Interviewer: The surface this binder covers is a patch of strands and loops on an archaeal type II toxin-antitoxin toxin of the PemK/MazF family. The binder is a nanobody, and both chains are numbered sequentially.

Target: MADEPAFERGHVIWHDGLFKTTARPWFVLSDDGHPFHGEEYLVAGVTTTQRPDAIELSETGWVVGGLPEPSYVSPWFVTTLKHADIDQGIGMVTDDLSATVCETVRTYLS

Starting binder: QVQLVESGGGLVQAGGSLRLSCAASGSIANADILGWYRQAPGKQRELVAAIYRLGYIKYADSVKGRFTLSRDNAKNTVYLQMNSLKPEDTAVYYCNVFNRKAYWGQGTQVTVSS

Structure prediction before any mutation:
Amino acid sequence: MADEPAFERGHVIWHDGLFKTTARPWFVLSDDGHPFHGEEYLVAGVTTTQRPDAIELSETGWVVGGLPEPSYVSPWFVTTLKHADIDQGIGMVTDDLSATVCETVRTYLS
Amino acid sequence: QVQLVESGGGLVQAGGSLRLSCAASGSIANADILGWYRQAPGKQRELVAAIYRLGYIKYADSVKGRFTLSRDNAKNTVYLQMNSLKPEDTAVYYCNVFNRKAYWGQGTQVTVSS
Repeated sequence: MADEPAFERGHVIWHDGLFKTTARPWFVLSDDGHPFHGEEYLVAGVTTTQRPDAIELSETGWVVGGLPEPSYVSPWFVTTLKHADIDQGIGMVTDDLSATVCETVRTYLS
Repeated sequence: QVQLVESGGGLVQAGGSLRLSCAASGSIANADILGWYRQAPGKQRELVAAIYRLGYIKYADSVKGRFTLSRDNAKNTVYLQMNSLKPEDTAVYYCNVFNRKAYWGQGTQVTVSS
């Protein structure tokens, strides 16, 4: 295994091939509490479509990085991605924005 | 650990140009993001320009067409060419390298007088 650090909750990453021929961003929901952290991640999809209950990745919400267009986390669109399938990191968001995303995902599971 | 040292800042009149350089202590070839941020007194740090490993370059709307981000992987150096400078561009400019963790330089002051 490479010595690279794992992706962390609040990171946004690129992965192509799940649903489209172009790259799609994903928001990392899981952290080092995941039993396979560093190898697999729970993620929520990111799109440019503003829908009710989607969470805006506002300009002030990024600590580092960003996306080319206004983008929104779809907290109902959750899956697992393997580390080996992630093409690159796009950035990371503030702890407050991360908490909002994760809290919203929880509301769909309880 | 990656150390970043910015240079090229200074005082310039509106309409002028400056070229910022950021020398990294280690390889930048495979970093996820290389970029420049700026912070004016009393304001939040904001993105100026970032280049992603896969080739996409993002500019803040306020600098598009005036600023150009580039890099030289052989020299582990990131550049920001700033043309048509305005007083509102006055800020401390920080170099950033992101590879799972964010590394920041100490910053270089850019002051644009009218």

How do they meet?

Designer: The binder's CDR loops and part of its framework cover the target's Val64 to Pro68, Asp87 to Met92, and a stretch near the N-terminus. All structures and binding effects here are predictions, and none are measurements. Each variant is compared with the parent, the best design so far.

Interviewer: The binder's Ile33, in CDR1, rests against the target's Ile90. If an Ile33→Tyr variant were built, would it beat the parent?

Designer: Probably not; it would fall far short. No reliable binding pose emerges, perhaps because a rigid ring cannot fit here.

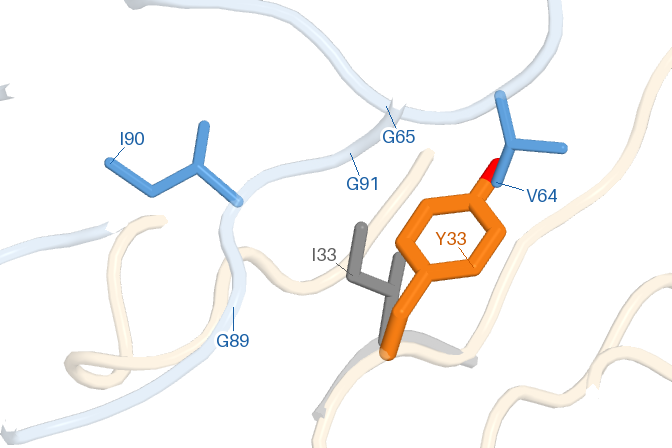
Ile33→Tyr overlaid on the parent's pose near Gly65 and Ile90, with the old side chain gray, the new one orange and target residues blue. Dashes in these pictures mark polar contacts in a single prediction; the description keeps to bonds found in a majority of the models.

Interviewer: In CDR2, Tyr52 touches the target's Ile90 and hydrogen-bonds to Gly66's backbone, while Leu54 holds Gln88. Is a variant with Tyr52→Ser and Leu54→Lys predicted to bind less well?

Designer: Yes, far less well, and its placement is uncertain. Losing the ring or adding a charge could each spoil the packing.

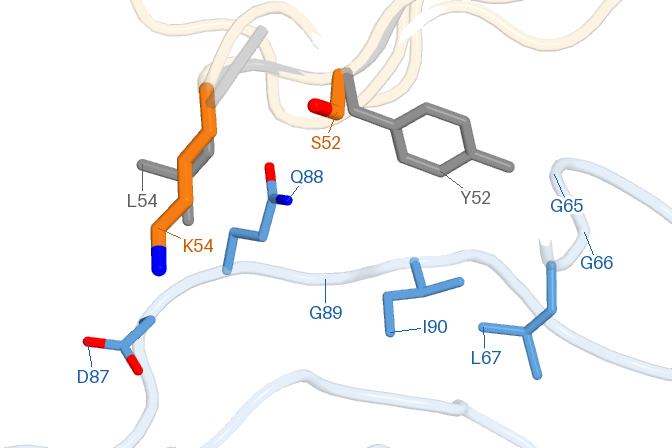
Tyr52→Ser and Leu54→Lys overlaid on the parent's pose near Gly66, Gln88 and Ile90.

Interviewer: Nearby, the binder's Tyr56 lies against the target's Pro68. What is the expected outcome of Tyr52→Trp with Tyr56→Phe?

Designer: Probably improved binding, so this becomes the parent. Trp52 spans the target's Gly65, Gly66, Gln88 and Ile90, hydrogen-bonding to Ile90's backbone, while Phe56 keeps Pro68. Glycines leave backbone exposed for a broad ring to cover, though neither edit can take sole credit.

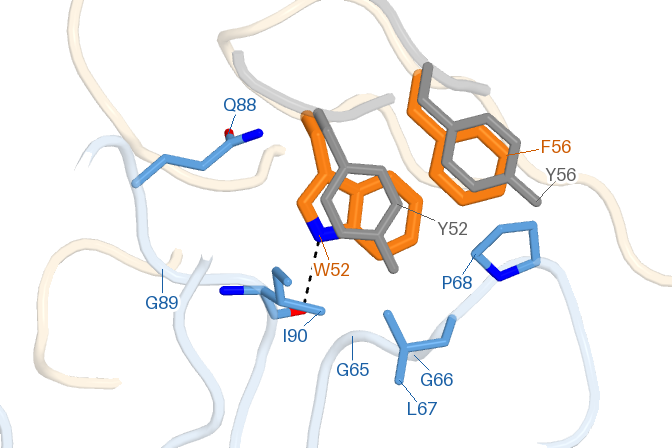
Tyr52→Trp and Tyr56→Phe beside Gly65, Gly66, Pro68 and Ile90.

Interviewer: The binder's Asp32 touches the target's Gln88 and hydrogen-bonds to Gly89's backbone. Arg100, in CDR3, forms a salt bridge with Glu4 and contacts Pro5, Phe7 and His11. Is the modelled binder worse after Asp32→Glu and Arg100→Val?

Designer: Yes, it binds worse. Glu32 keeps the hydrogen bond but packs less against Gly89. Val100 adds contact with Ala6 but gives up the salt bridge and a hydrogen bond to Pro5. Either change could be responsible.

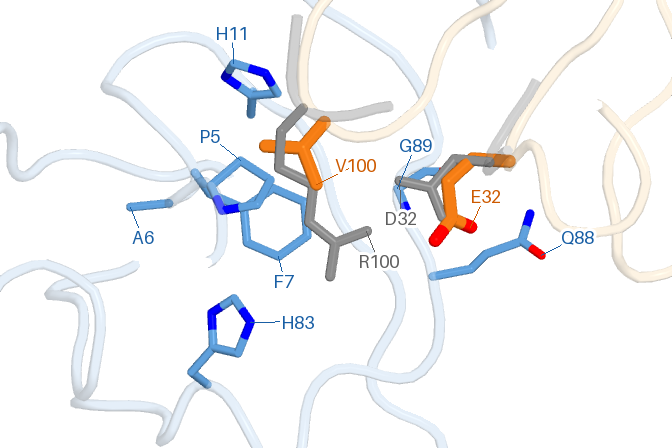
Asp32→Glu and Arg100→Val near Pro5, Phe7, Gln88 and Gly89.

Interviewer: The binder's Arg53 hydrogen-bonds to the target's Asp87 backbone and to Gln88, and Phe56 covers Pro68. Would Arg53→Asp with Phe56→Gly beat the parent?

Designer: Probably not; it would fall far behind, without a dependable pose. Aspartate may repel Asp87, and glycine leaves nothing to cover the proline.

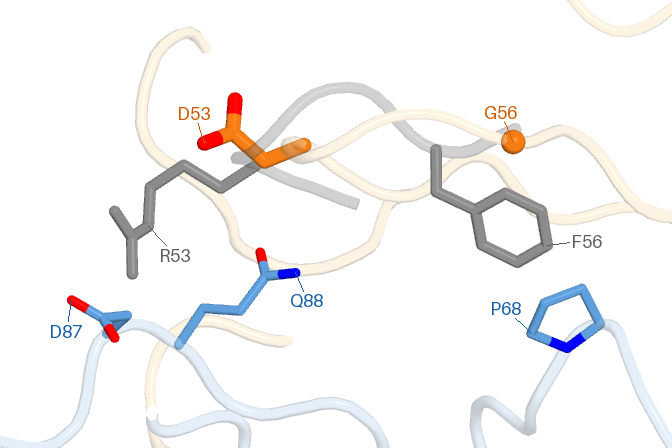
Arg53→Asp and Phe56→Gly near Pro68, Asp87 and Gln88.

Interviewer: Asp32→Asn alone removes the charge from the residue bonded to the target's Gly89. Is it predicted to bind less well?

Designer: Yes, far less well. Asn32 still touches Gln88 and Gly89, but the hydrogen bond disappears. A carboxylate is presumably the better acceptor for that backbone.

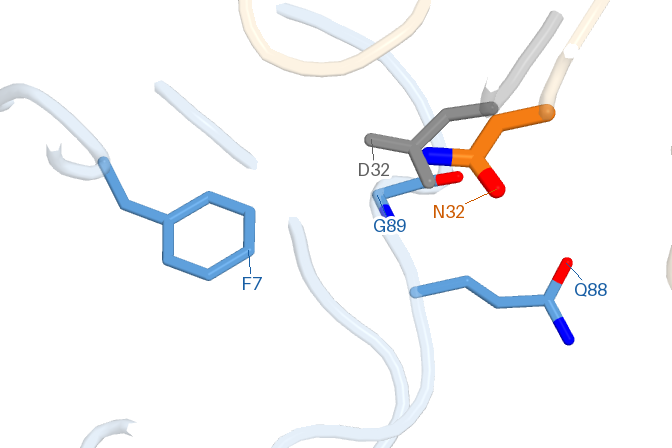
Asp32→Asn beside Gln88 and Gly89.

Interviewer: The binder's Asn96 only grazes the target's Val64. What is expected from Asn96→Ile together with Arg53→Thr, at the Asp87 contact?

Designer: Probably diminished binding. Ile96 settles against Val64, but Thr53 loses the hydrogen bonds to Asp87 and Gln88, which may outweigh that gain.

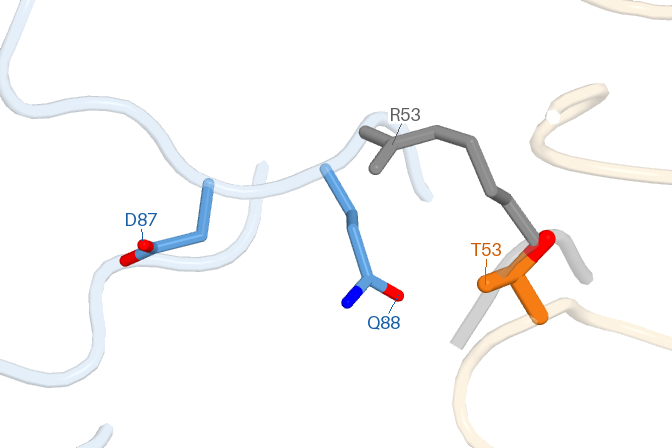
Arg53→Thr near Asp87 and Gln88.

Interviewer: Is the modelled binder worse after Asn96→Met alone, beside that same Val64?

Designer: No, it binds about the same, so the parent stays. Met96 reaches Val64 while other contacts shuffle. Extra packing here seems to buy little.

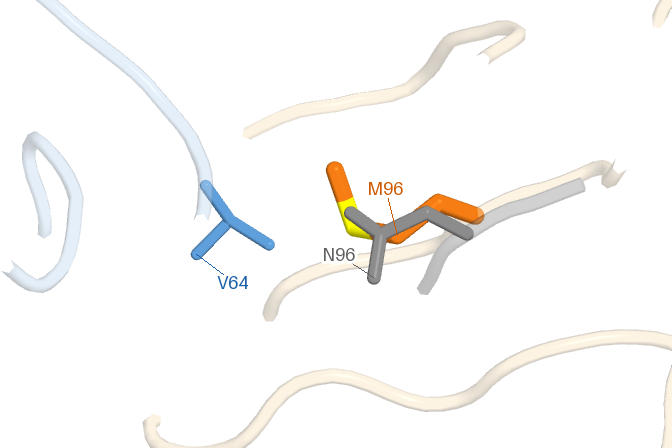
Asn96→Met beside Val64.

Interviewer: The binder's Phe98 nestles among the target's His11, Val64, Gly91 and Met92. Would Phe98→His with Asn96→Asp outdo the parent?

Designer: Probably not; it would be much weaker. His98 only skims His11 and Val64, and Asp96 hardly reaches Val64. Polar groups likely suit this greasy patch poorly.

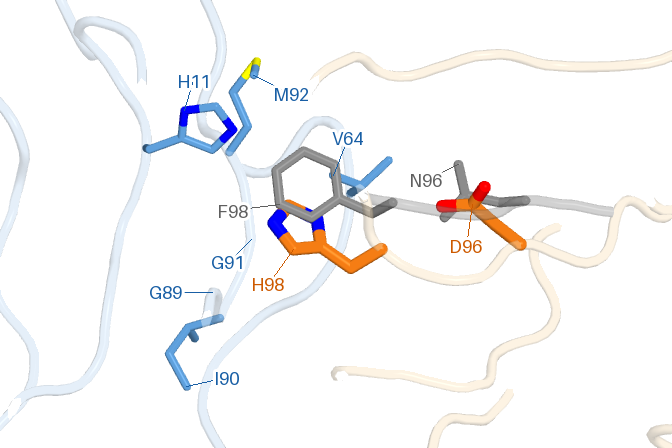
Phe98→His and Asn96→Asp near His11, Val64, Gly91 and Met92.

Interviewer: Leu54 holds the target's Gln88, and Arg100 pairs with Glu4. Is a variant with Leu54→Val and Arg100→Lys predicted to bind less well?

Designer: No, about as well, and neither edit is kept. Val54 retains Gln88 and adds Trp14. Lys100 stays against Pro5 and Phe7 but loses the salt bridge and hydrogen bonds. The effects may cancel, or both may be small.

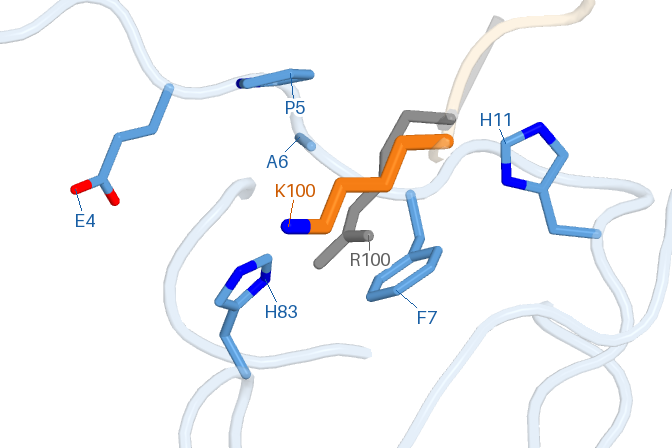
Arg100→Lys near Glu4, Pro5, Phe7 and His11.

Interviewer: What is the expected outcome of Leu54→Phe alone, again at Gln88?

Designer: Probably diminished binding. Phe54 touches Gln88, but the binder's backbone at both 53 and 54 loses its hydrogen bonding to that residue. The ring may push the loop out of position.

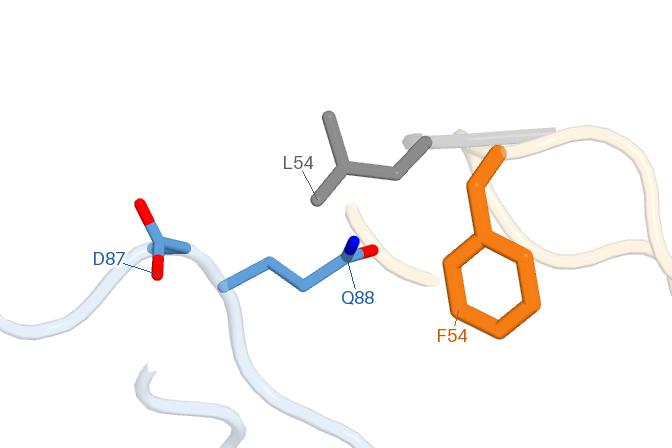
Leu54→Phe beside Asp87 and Gln88.

Interviewer: Ile33 still leans on the target's Ile90. Is the modelled binder worse after Ile33→Met?

Designer: No, it binds better and becomes the parent. Met33 lies against Gly65 instead, the binder's Phe98 picks up Ile90, and Asp32 gains a backbone hydrogen bond to Gln88, though some other contacts go. A flexible chain may fit where tyrosine's ring cannot.

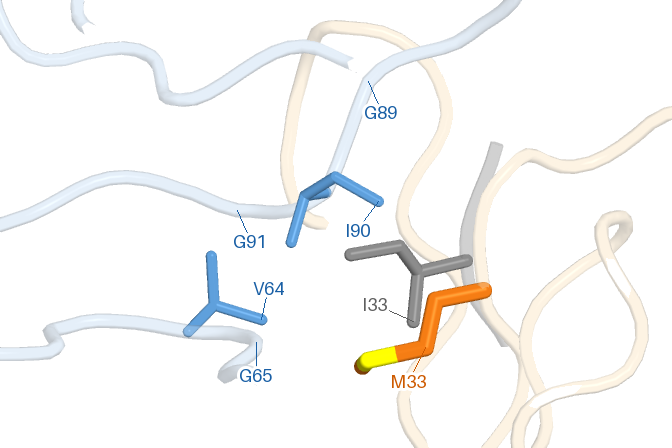
Ile33→Met near Gly65 and Ile90.

Interviewer: Asp32 now bonds to the target's Gln88 and Gly89, and Arg53 to Asp87. Would Asp32→Ser with Arg53→His beat this parent?

Designer: Probably not; it would fall far short. Ser32 hydrogen-bonds to Gln88, but the bonds to Gly89 and Asp87 vanish, as does Leu54's to Gln88. That fits the earlier sensitivity to losing the carboxylate, although histidine may contribute.

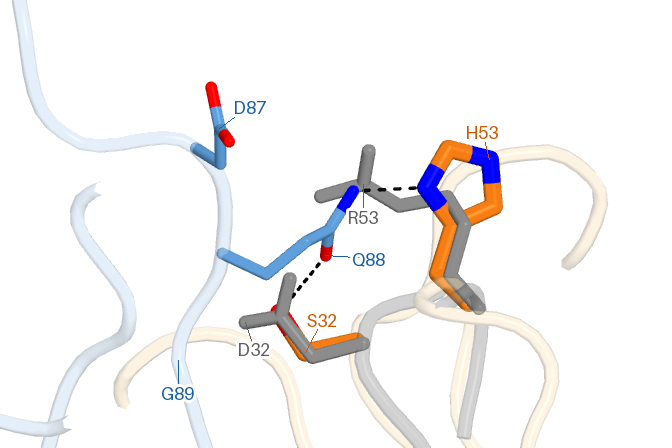
Asp32→Ser and Arg53→His near Asp87, Gln88 and Gly89.

Interviewer: Phe98 now covers the target's Val64 and Gly89 through Met92. Is Phe98→Tyr, with Arg53→Tyr at the Asp87 contact, predicted to bind less well?

Designer: Yes, less well. Tyr98 gains a hydrogen bond to Gly91's backbone but leaves Met92, while Tyr53 loses Asp87 and merely brushes Gln88. The blame cannot be divided.

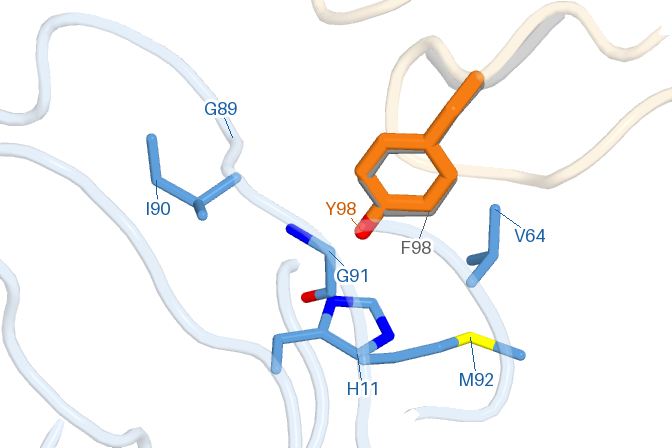
Phe98→Tyr among Val64, Ile90, Gly91 and Met92.

Interviewer: What is expected from Phe56→Leu, over the target's Pro68?

Designer: Probably unchanged binding, so Phe56 stays. Leucine also covers Pro68, suggesting that a nonpolar side chain suffices without being aromatic.

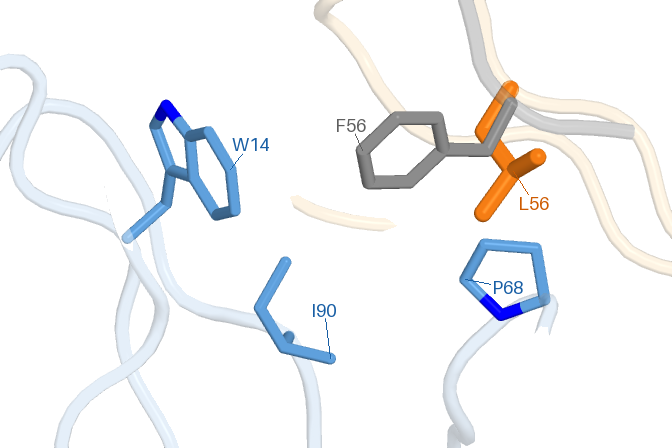
Phe56→Leu near Trp14 and Pro68.

Interviewer: Leu54 now touches the target's Trp14 and keeps its backbone bond to Gln88. Is the modelled binder worse after Leu54→Ile?

Designer: No, it binds better, and the edit is kept. Ile54 has the same partners, and Arg100 regains its hydrogen bond to the target's Pro5. Branching nearer the backbone may improve the fit, but the contacts don't clearly explain the gain.

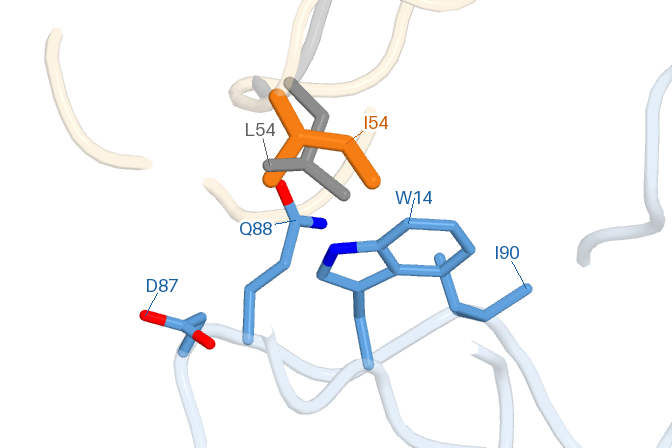
Leu54→Ile beside Trp14 and Gln88.

Interviewer: Which design comes out best overall?

Designer: The one carrying Ile33→Met, Tyr52→Trp, Leu54→Ile and Tyr56→Phe. It is predicted to bind far better than the start, with a confidently modelled interface.

Final binder: QVQLVESGGGLVQAGGSLRLSCAASGSIANADMLGWYRQAPGKQRELVAAIWRIGFIKYADSVKGRFTLSRDNAKNTVYLQMNSLKPEDTAVYYCNVFNRKAYWGQGTQVTVSS

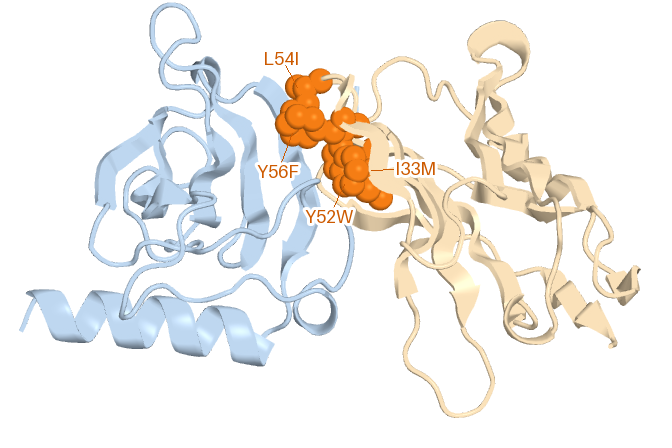
The whole final complex, with the target pale blue, the binder pale orange and the changed side chains as orange spheres.

Interviewer: What does this target want from a binder?

Designer: The predictions favor hydrogen bonds to its backbone from Asp87 to Ile90, surrounded by nonpolar packing. On the binder, that means a carboxylate at 32, arginine at 53, flexible methionine at 33 and a broad ring at 52. Position 54 suits a branched aliphatic side chain, 56 a nonpolar cover for the target's Pro68, and 98 phenylalanine against Val64 and Met92. Arg100 pairs with the target's Glu4, though a variant with lysine holds level. The untested framework residues Tyr37 and Trp104 also cover Val64.

The predictions argue against neutralizing Asp32, or placing tyrosine at 33 or phenylalanine at 54. Less certainly, because those edits come in pairs, they disfavor replacing Arg53, stripping the side chains at 52 or 56, and making 96 and 98 more polar.